Researcher: The target is acyl carrier protein from Gammaproteobacteria: MQSIEEKLQSIFSDYTEQDIELVANAQSLDEIGIDSLSIVEIIFDIEEAFDIKIPDESVLQKQGYSFSNYRDILTLVSDLVKQEHENV

The starting design is a 93-residue minibinder: SREERIRELRDEFEDLLEDYLREQGIRVANRIVGYLVEMAEVVLEARARGEGVPEEIYRHMNRLKRRPVAPNFNSAHVDYIFEQMVRIARELN

Here is the predicted structure of the unmutated complex.
Amino acid sequence: MQSIEEKLQSIFSDYTEQDIELVANAQSLDEIGIDSLSIVEIIFDIEEAFDIKIPDESVLQKQGYSFSNYRDILTLVSDLVKQEHENV
Amino acid sequence: SREERIRELRDEFEDLLEDYLREQGIRVANRIVGYLVEMAEVVLEARARGEGVPEEIYRHMNRLKRRPVAPNFNSAHVDYIFEQMVRIARELN
């Protein structure tokens, strides 16, 4: 079974040719050649791959999330997936 | 200048897009408006280079048709918006 990180890395591999360590350590997505158009495409890919809905930026900001770099996105996606699959 | 004209036409498209969405009663996340405006700028820049609509624009349009960004947003809306991108880019000449 693919982990959340494996799926996310697979998604990002379609948008950048930088290796995984450069992607993971970049402070911003533009450092790895991902522009604002690609960010929206990545959001679509994430929503489809994980069957989740990523909130609007204003909602994310209020919740203390950012979509500025790979690590922030991994954190957000991990939390959203965990919330979606909780059985309460 | 050409850069000024591209900016003017991009702004014209943005105004048209916002008016159209309002008239159709369509509400989308802010990132979707920016996505469409940026695509219009890509089309304008390609036109300025004497090129046709980049293949990636067609992929983006088809994706919007496959996955609606709002409840009442459909392929006819996508086609209209794309037609306006092309029409406005022709004004660059």

How does it sit on the target?

Modeller: Its second and third helices cover a hydrophobic patch, the target's L37, V40, I43 and F44, bordered by acidic E41, D45, E47 and E48. Binder Y35 lies across the patch, while binder R31, R63, R66 and R67 pair with the acids. All structures and effects on binding here are computed, not measured.

Researcher: What does A29T/R63P do?

Modeller: It is expected to hurt. Binder A29, in a loop, touches target D56, while R63 in helix 3 forms salt bridges with target E41, D45 and E48 and rests against F44. Proline removes the charge and may distort the helix, but the variant has no reliable placement, and the threonine could contribute too.

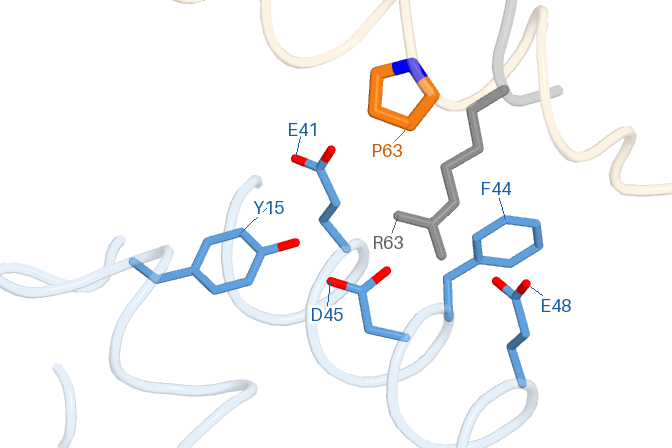
R63P near target E41, F44, D45 and E48, with the old side chain gray, the new one orange and target residues blue. Throughout, dashed lines are the polar contacts of just the one model drawn; the description keeps to bonds found in a majority of the models.

Researcher: And R31Y/Y35E?

Modeller: The predicted effect is strongly negative. In helix 2, binder R31 pairs with target E47 and hydrogen-bonds to the backbone of I54 and P55. Binder Y35 covers the patch and hydrogen-bonds to target E41. The new contacts are uncertain, but removing a positive charge and adding a negative one probably suits this acidic surface poorly.

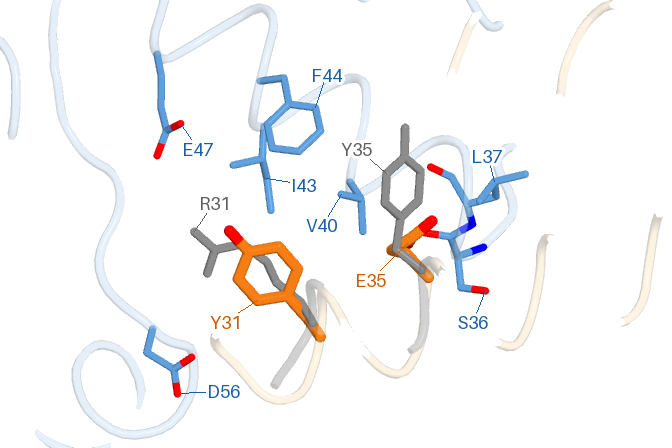
R31Y/Y35E laid onto the earlier pose, with target L37, V40, F44 and E47.

Researcher: How about R31F/R67K?

Modeller: That is predicted to be very damaging. Both binder arginines form salt bridges with target E47. Lysine keeps the charge at loop position 67, whereas phenylalanine offers neither charge nor side-chain hydrogen bonds. That makes position 31 my suspect, though there is no dependable structure to check.

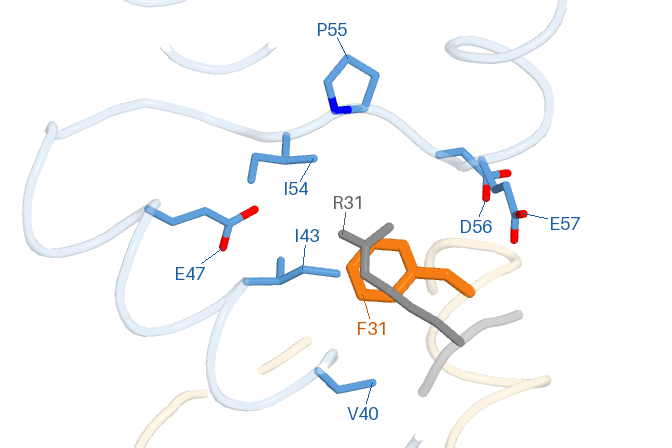
R31F among target I43, E47, I54 and P55.

Researcher: What happens with Y35I/R63L?

Modeller: It is expected to hurt badly. Aliphatic side chains could suit the patch, but they cannot reproduce the tyrosine's hydrogen bond to target E41 or the arginine's salt bridges. Those losses may matter, although how this variant docks is unresolved.

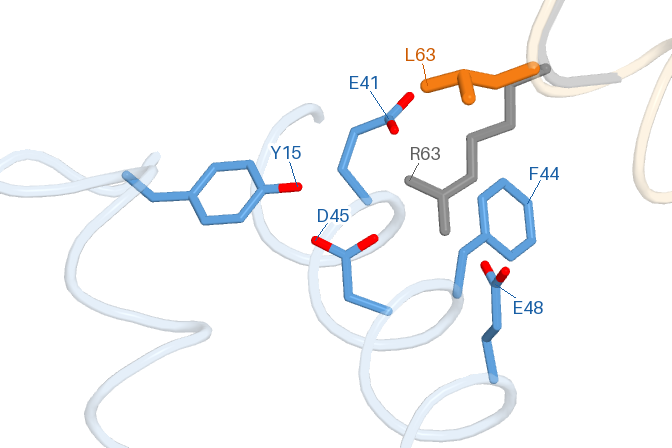
R63L overlaid on the earlier pose, near target E41, F44, D45 and E48.

Researcher: What about A29L/E38Y?

Modeller: It is predicted to be tolerated, with about no change. Leucine touches target D56 as alanine does. In helix 2, tyrosine keeps the glutamate's contact with target L37 but drops its hydrogen bond to S36. Elsewhere, binder N30 gains packing against target D56, R66 loses its salt bridge to target E48, and R67 stops packing against target E47. With no net gain, the starting design remains the current lead.

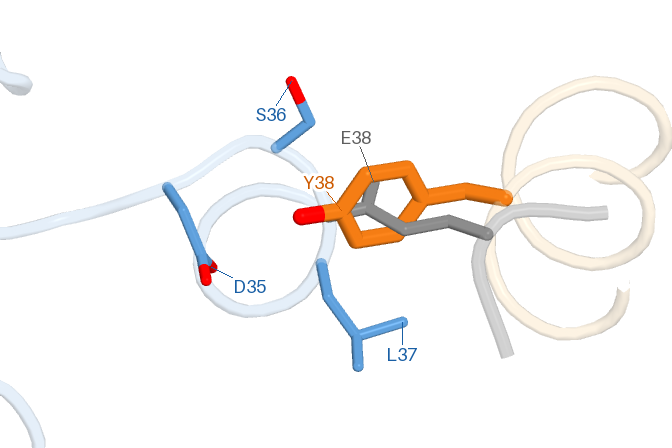
E38Y beside target D35, S36 and L37.

Researcher: And A29I/Y35E?

Modeller: The predicted effect is negative and large, and no trustworthy complex emerges. Glutamate would replace the binder's aromatic cover over target L37, V40 and F44 with a negative charge near E41. Since position 29 accepts leucine in the previous variant, Y35E seems the likelier cause.

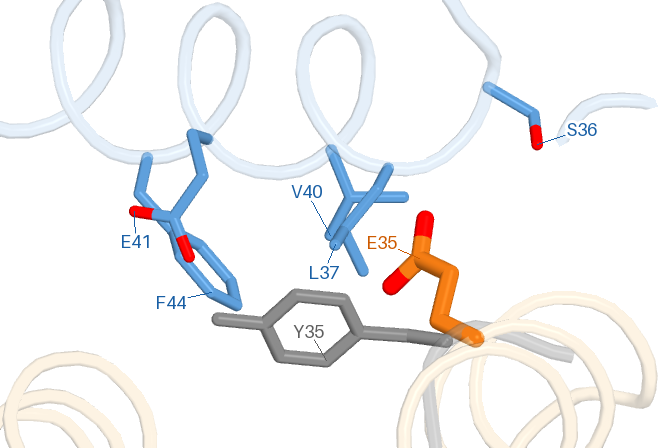
Y35E on the earlier pose, facing target L37, V40, E41 and F44.

Researcher: How does R63Y/R66Y fare?

Modeller: It is expected to help, and becomes the current lead. Binder Y63 trades salt bridges for packing against target E41, F44 and D45, with hydrogen bonds to D45 and the E41 backbone. Y66, also in helix 3, gives up the bridge to target E48 and finds no lasting partner. Binder R67 gains a bridge to target D45, while N30 loses its hydrogen bond to target D56, and I32 and Y35 leave target F44. This mixed exchange doesn't clearly explain the gain.

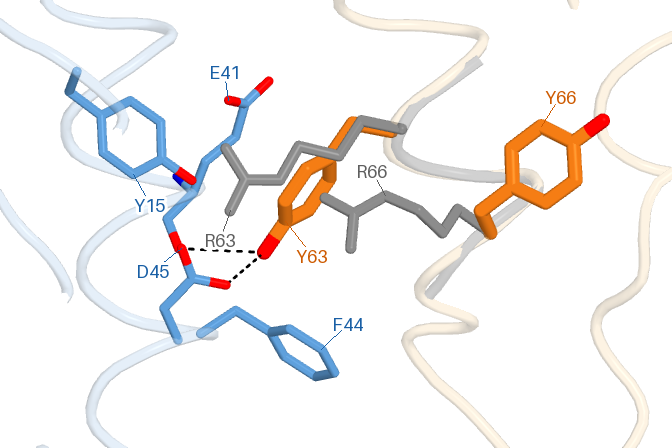
R63Y/R66Y with target E41, F44 and D45, the old binder laid onto the new pose.

Researcher: On that background, what does R31K/E38R do?

Modeller: It is predicted to be highly damaging, leaving the binding arrangement uncertain. Lysine keeps the charge but lacks arginine's branched guanidinium group, which probably lets binder R31 engage target E47 and the I54 and P55 backbone together. E38R also reverses a charge and replaces the partner of target S36, so either substitution could be responsible.

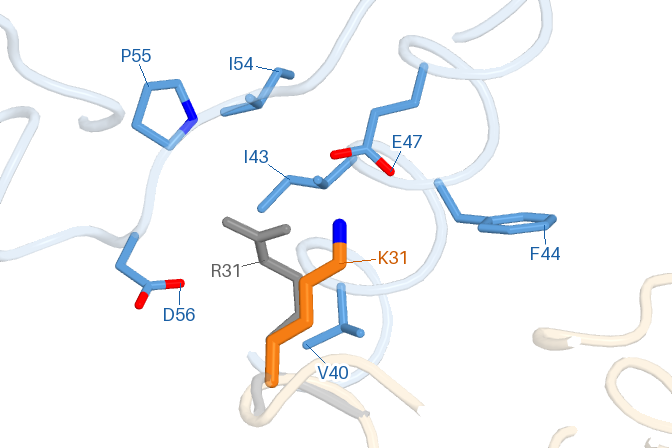
R31K set on the earlier pose, with target E47, I54 and P55.

Researcher: And E38I/H60Q?

Modeller: This pair is expected to hurt a great deal. Binder H60, in helix 3, touches target L37 and hydrogen-bonds to E41. Glutamine may not match that geometry, and isoleucine at 38 has no polar group for target S36. Without a credible docked structure, both remain inferences.

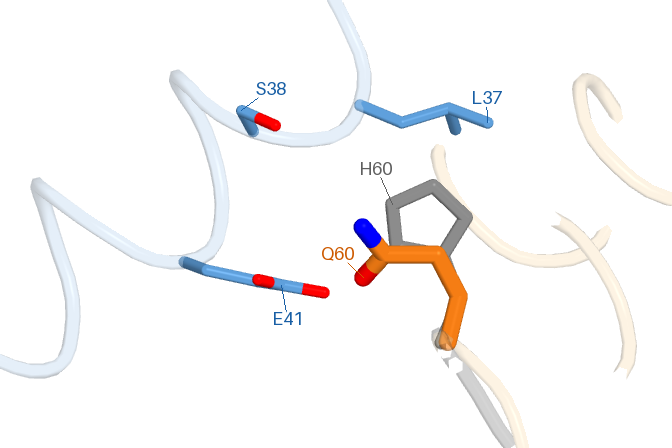
H60Q on the earlier pose, near target L37, S38 and E41.

Researcher: What about aromatics there, E38F/H60W?

Modeller: The predicted effect is severely negative. Either ring might lie against target L37, yet the variant finds no convincing fit. Phenylalanine cannot hydrogen-bond to target S36, and tryptophan may be poorly shaped to reach target E41 as histidine does.

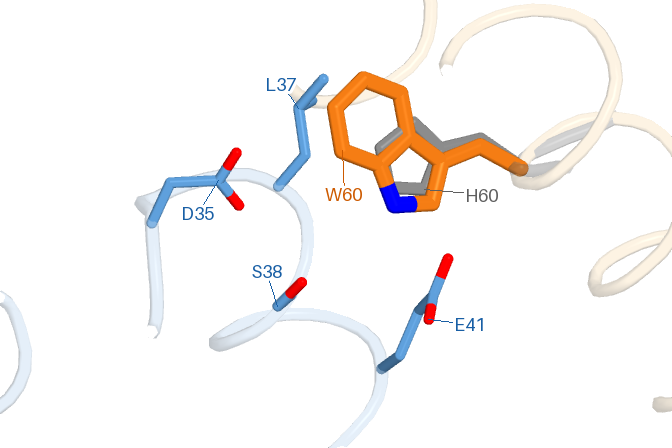
H60W laid onto the earlier pose, beside target D35, L37, S38 and E41.

Researcher: What comes of R31E/H60S?

Modeller: It is predicted to be very damaging. Glutamate at binder position 31 would face target E47, turning attraction into repulsion, and serine at 60 is probably too short to reach target E41. I infer this from the current lead, since the variant's own placement is unreliable.

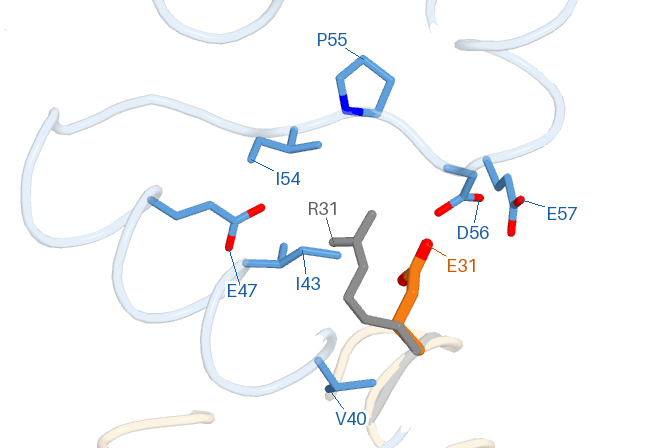
R31E overlaid on the earlier pose, among target E47, I54, P55 and D56.

Researcher: And H60R/Y63R?

Modeller: That is predicted to be advantageous. Binder R60 keeps the contact with target L37 and turns the hydrogen bond to E41 into a salt bridge. The restored R63 again bridges target E41, D45 and E48. Binder N30 regains target D56, and I32 and Y35 regain target F44, though R67 loses target D45. More positive charge facing these acids plausibly helps, but neither substitution is isolated. The current lead now carries H60R/R66Y.

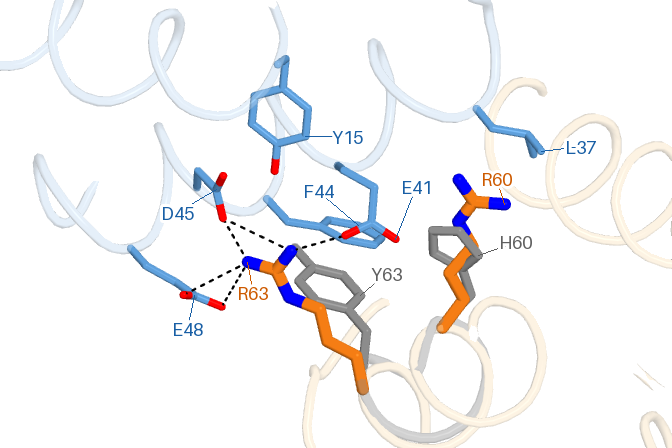
H60R/Y63R with target L37, E41, F44, D45 and E48, the old binder laid onto the new pose.

Researcher: What does E38D/R67Q do?

Modeller: Its predicted effect is positive. The shorter binder D38 still hydrogen-bonds to target S36 and touches L37. Binder R67 pairs with target E47 but also lies near the positive K53. Glutamine gives up that bridge, stays against target F44 and hydrogen-bonds to E48, while binder P68 gains a backbone hydrogen bond to target K53. Relief of repulsion may contribute, though the aspartate could too. Both substitutions join the current lead.

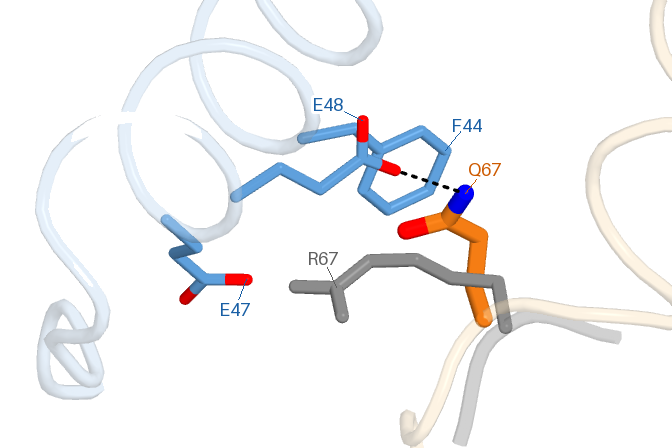
R67Q beside target F44, E47 and E48.

Researcher: How about M39Q/V69I?

Modeller: It is expected to hurt substantially. Binder M39 in helix 2 rests on target L37, and loop residue V69 on target F44. Glutamine would make a hydrophobic contact polar, and isoleucine might crowd the ring. No well-defined complex is available to separate these possibilities.

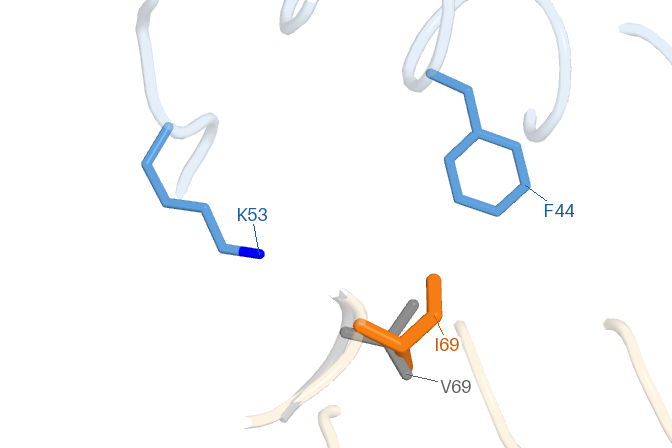
V69I on the earlier pose, near target F44 and K53.

Researcher: And R63K/Q67W?

Modeller: The predicted effect is strongly negative, and the new contacts cannot be assigned. Lysine may not span target E41, D45 and E48 as binder R63 does, although the earlier tyrosine shows that arginine is not the only workable choice. Tryptophan at 67 adds considerable bulk beside target F44 and may forfeit the hydrogen bond to E48.

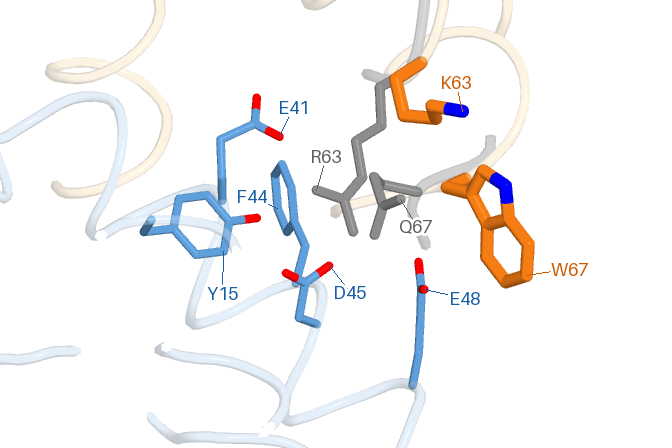
R63K/Q67W laid onto the earlier pose, with target E41, F44, D45 and E48.

Researcher: What happens with I32E/R60K?

Modeller: It is predicted to be severely damaging, and the binder docks differently. Position 32 in helix 2 leaves target F44, and its glutamate ends up against target L37, near the like-charged D35. Binder K60 still bridges target E41 but lies against V40 and F44 instead of L37. Charging a hydrophobic contact plausibly drives the shift, though the lysine may share responsibility.

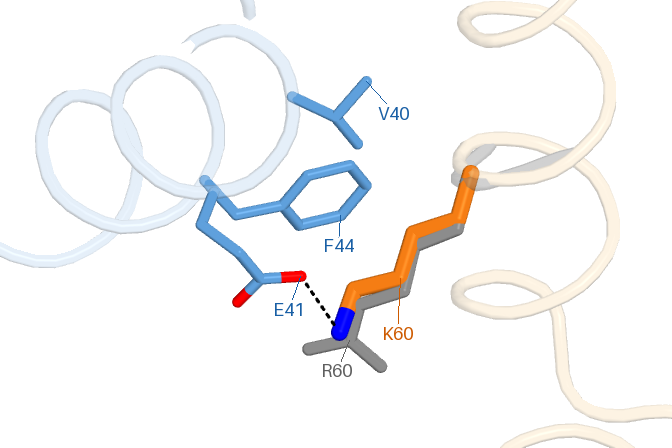
R60K with target V40, E41 and F44, the old binder laid onto the new pose.

Researcher: And A29D/Q67M?

Modeller: That is expected to hurt greatly. Binder D29 still touches target D56, but now sets acid against acid, and neighbouring N30 loses its backbone hydrogen bond to that residue. Binder M67 keeps the contact with target F44 but not the hydrogen bond to E48. Repulsion and lost hydrogen bonds could both contribute.

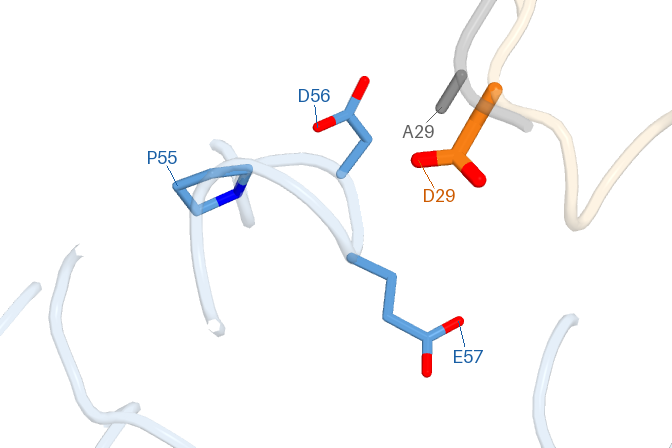
A29D beside target P55, D56 and E57.

Researcher: Which design is best overall?

Modeller: The one carrying E38D/H60R/R66Y/R67Q, with a confidently modelled interface and a large positive predicted effect relative to the start. Its sequence is: SREERIRELRDEFEDLLEDYLREQGIRVANRIVGYLVDMAEVVLEARARGEGVPEEIYRRMNRLKYQPVAPNFNSAHVDYIFEQMVRIARELN

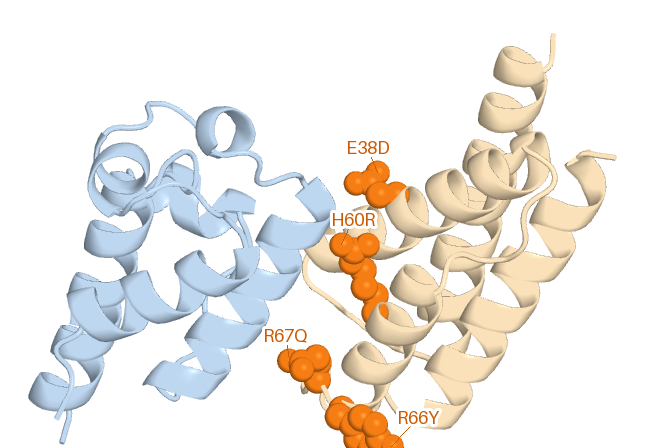
The whole final complex, with the target pale blue, the binder pale orange and side chains that differ from the start as orange spheres.

Researcher: So what does this target want from a binder?

Modeller: The predictions favor hydrophobic cover for the patch, surrounded by well-placed partners for the acids. Binder Y35 spans target L37, V40 and F44 while hydrogen-bonding to E41. Binder M39 covers target L37, and binder I32, L64 and V69 gather around target F44. Arginine is favored at 31, for target E47 and the nearby loop backbone, and at 60 and 63, for target E41 and, from 63, D45 and E48. Tyrosine is also workable at 63.

At the edges, they favor aspartate at binder position 38 for target S36, although tyrosine is tolerated, an uncharged residue at 29 beside target D56, and glutamine at 67, where arginine approaches target K53. Position 66 appears not to need a salt bridge.

Because substitutions come in pairs, these individual preferences are inferred. The predictions argue against replacing R31, even with lysine, putting proline in helix 3, adding tryptophan at 60 or 67, making 39 polar, or placing acids at binder positions 29, 31, 32 or 35.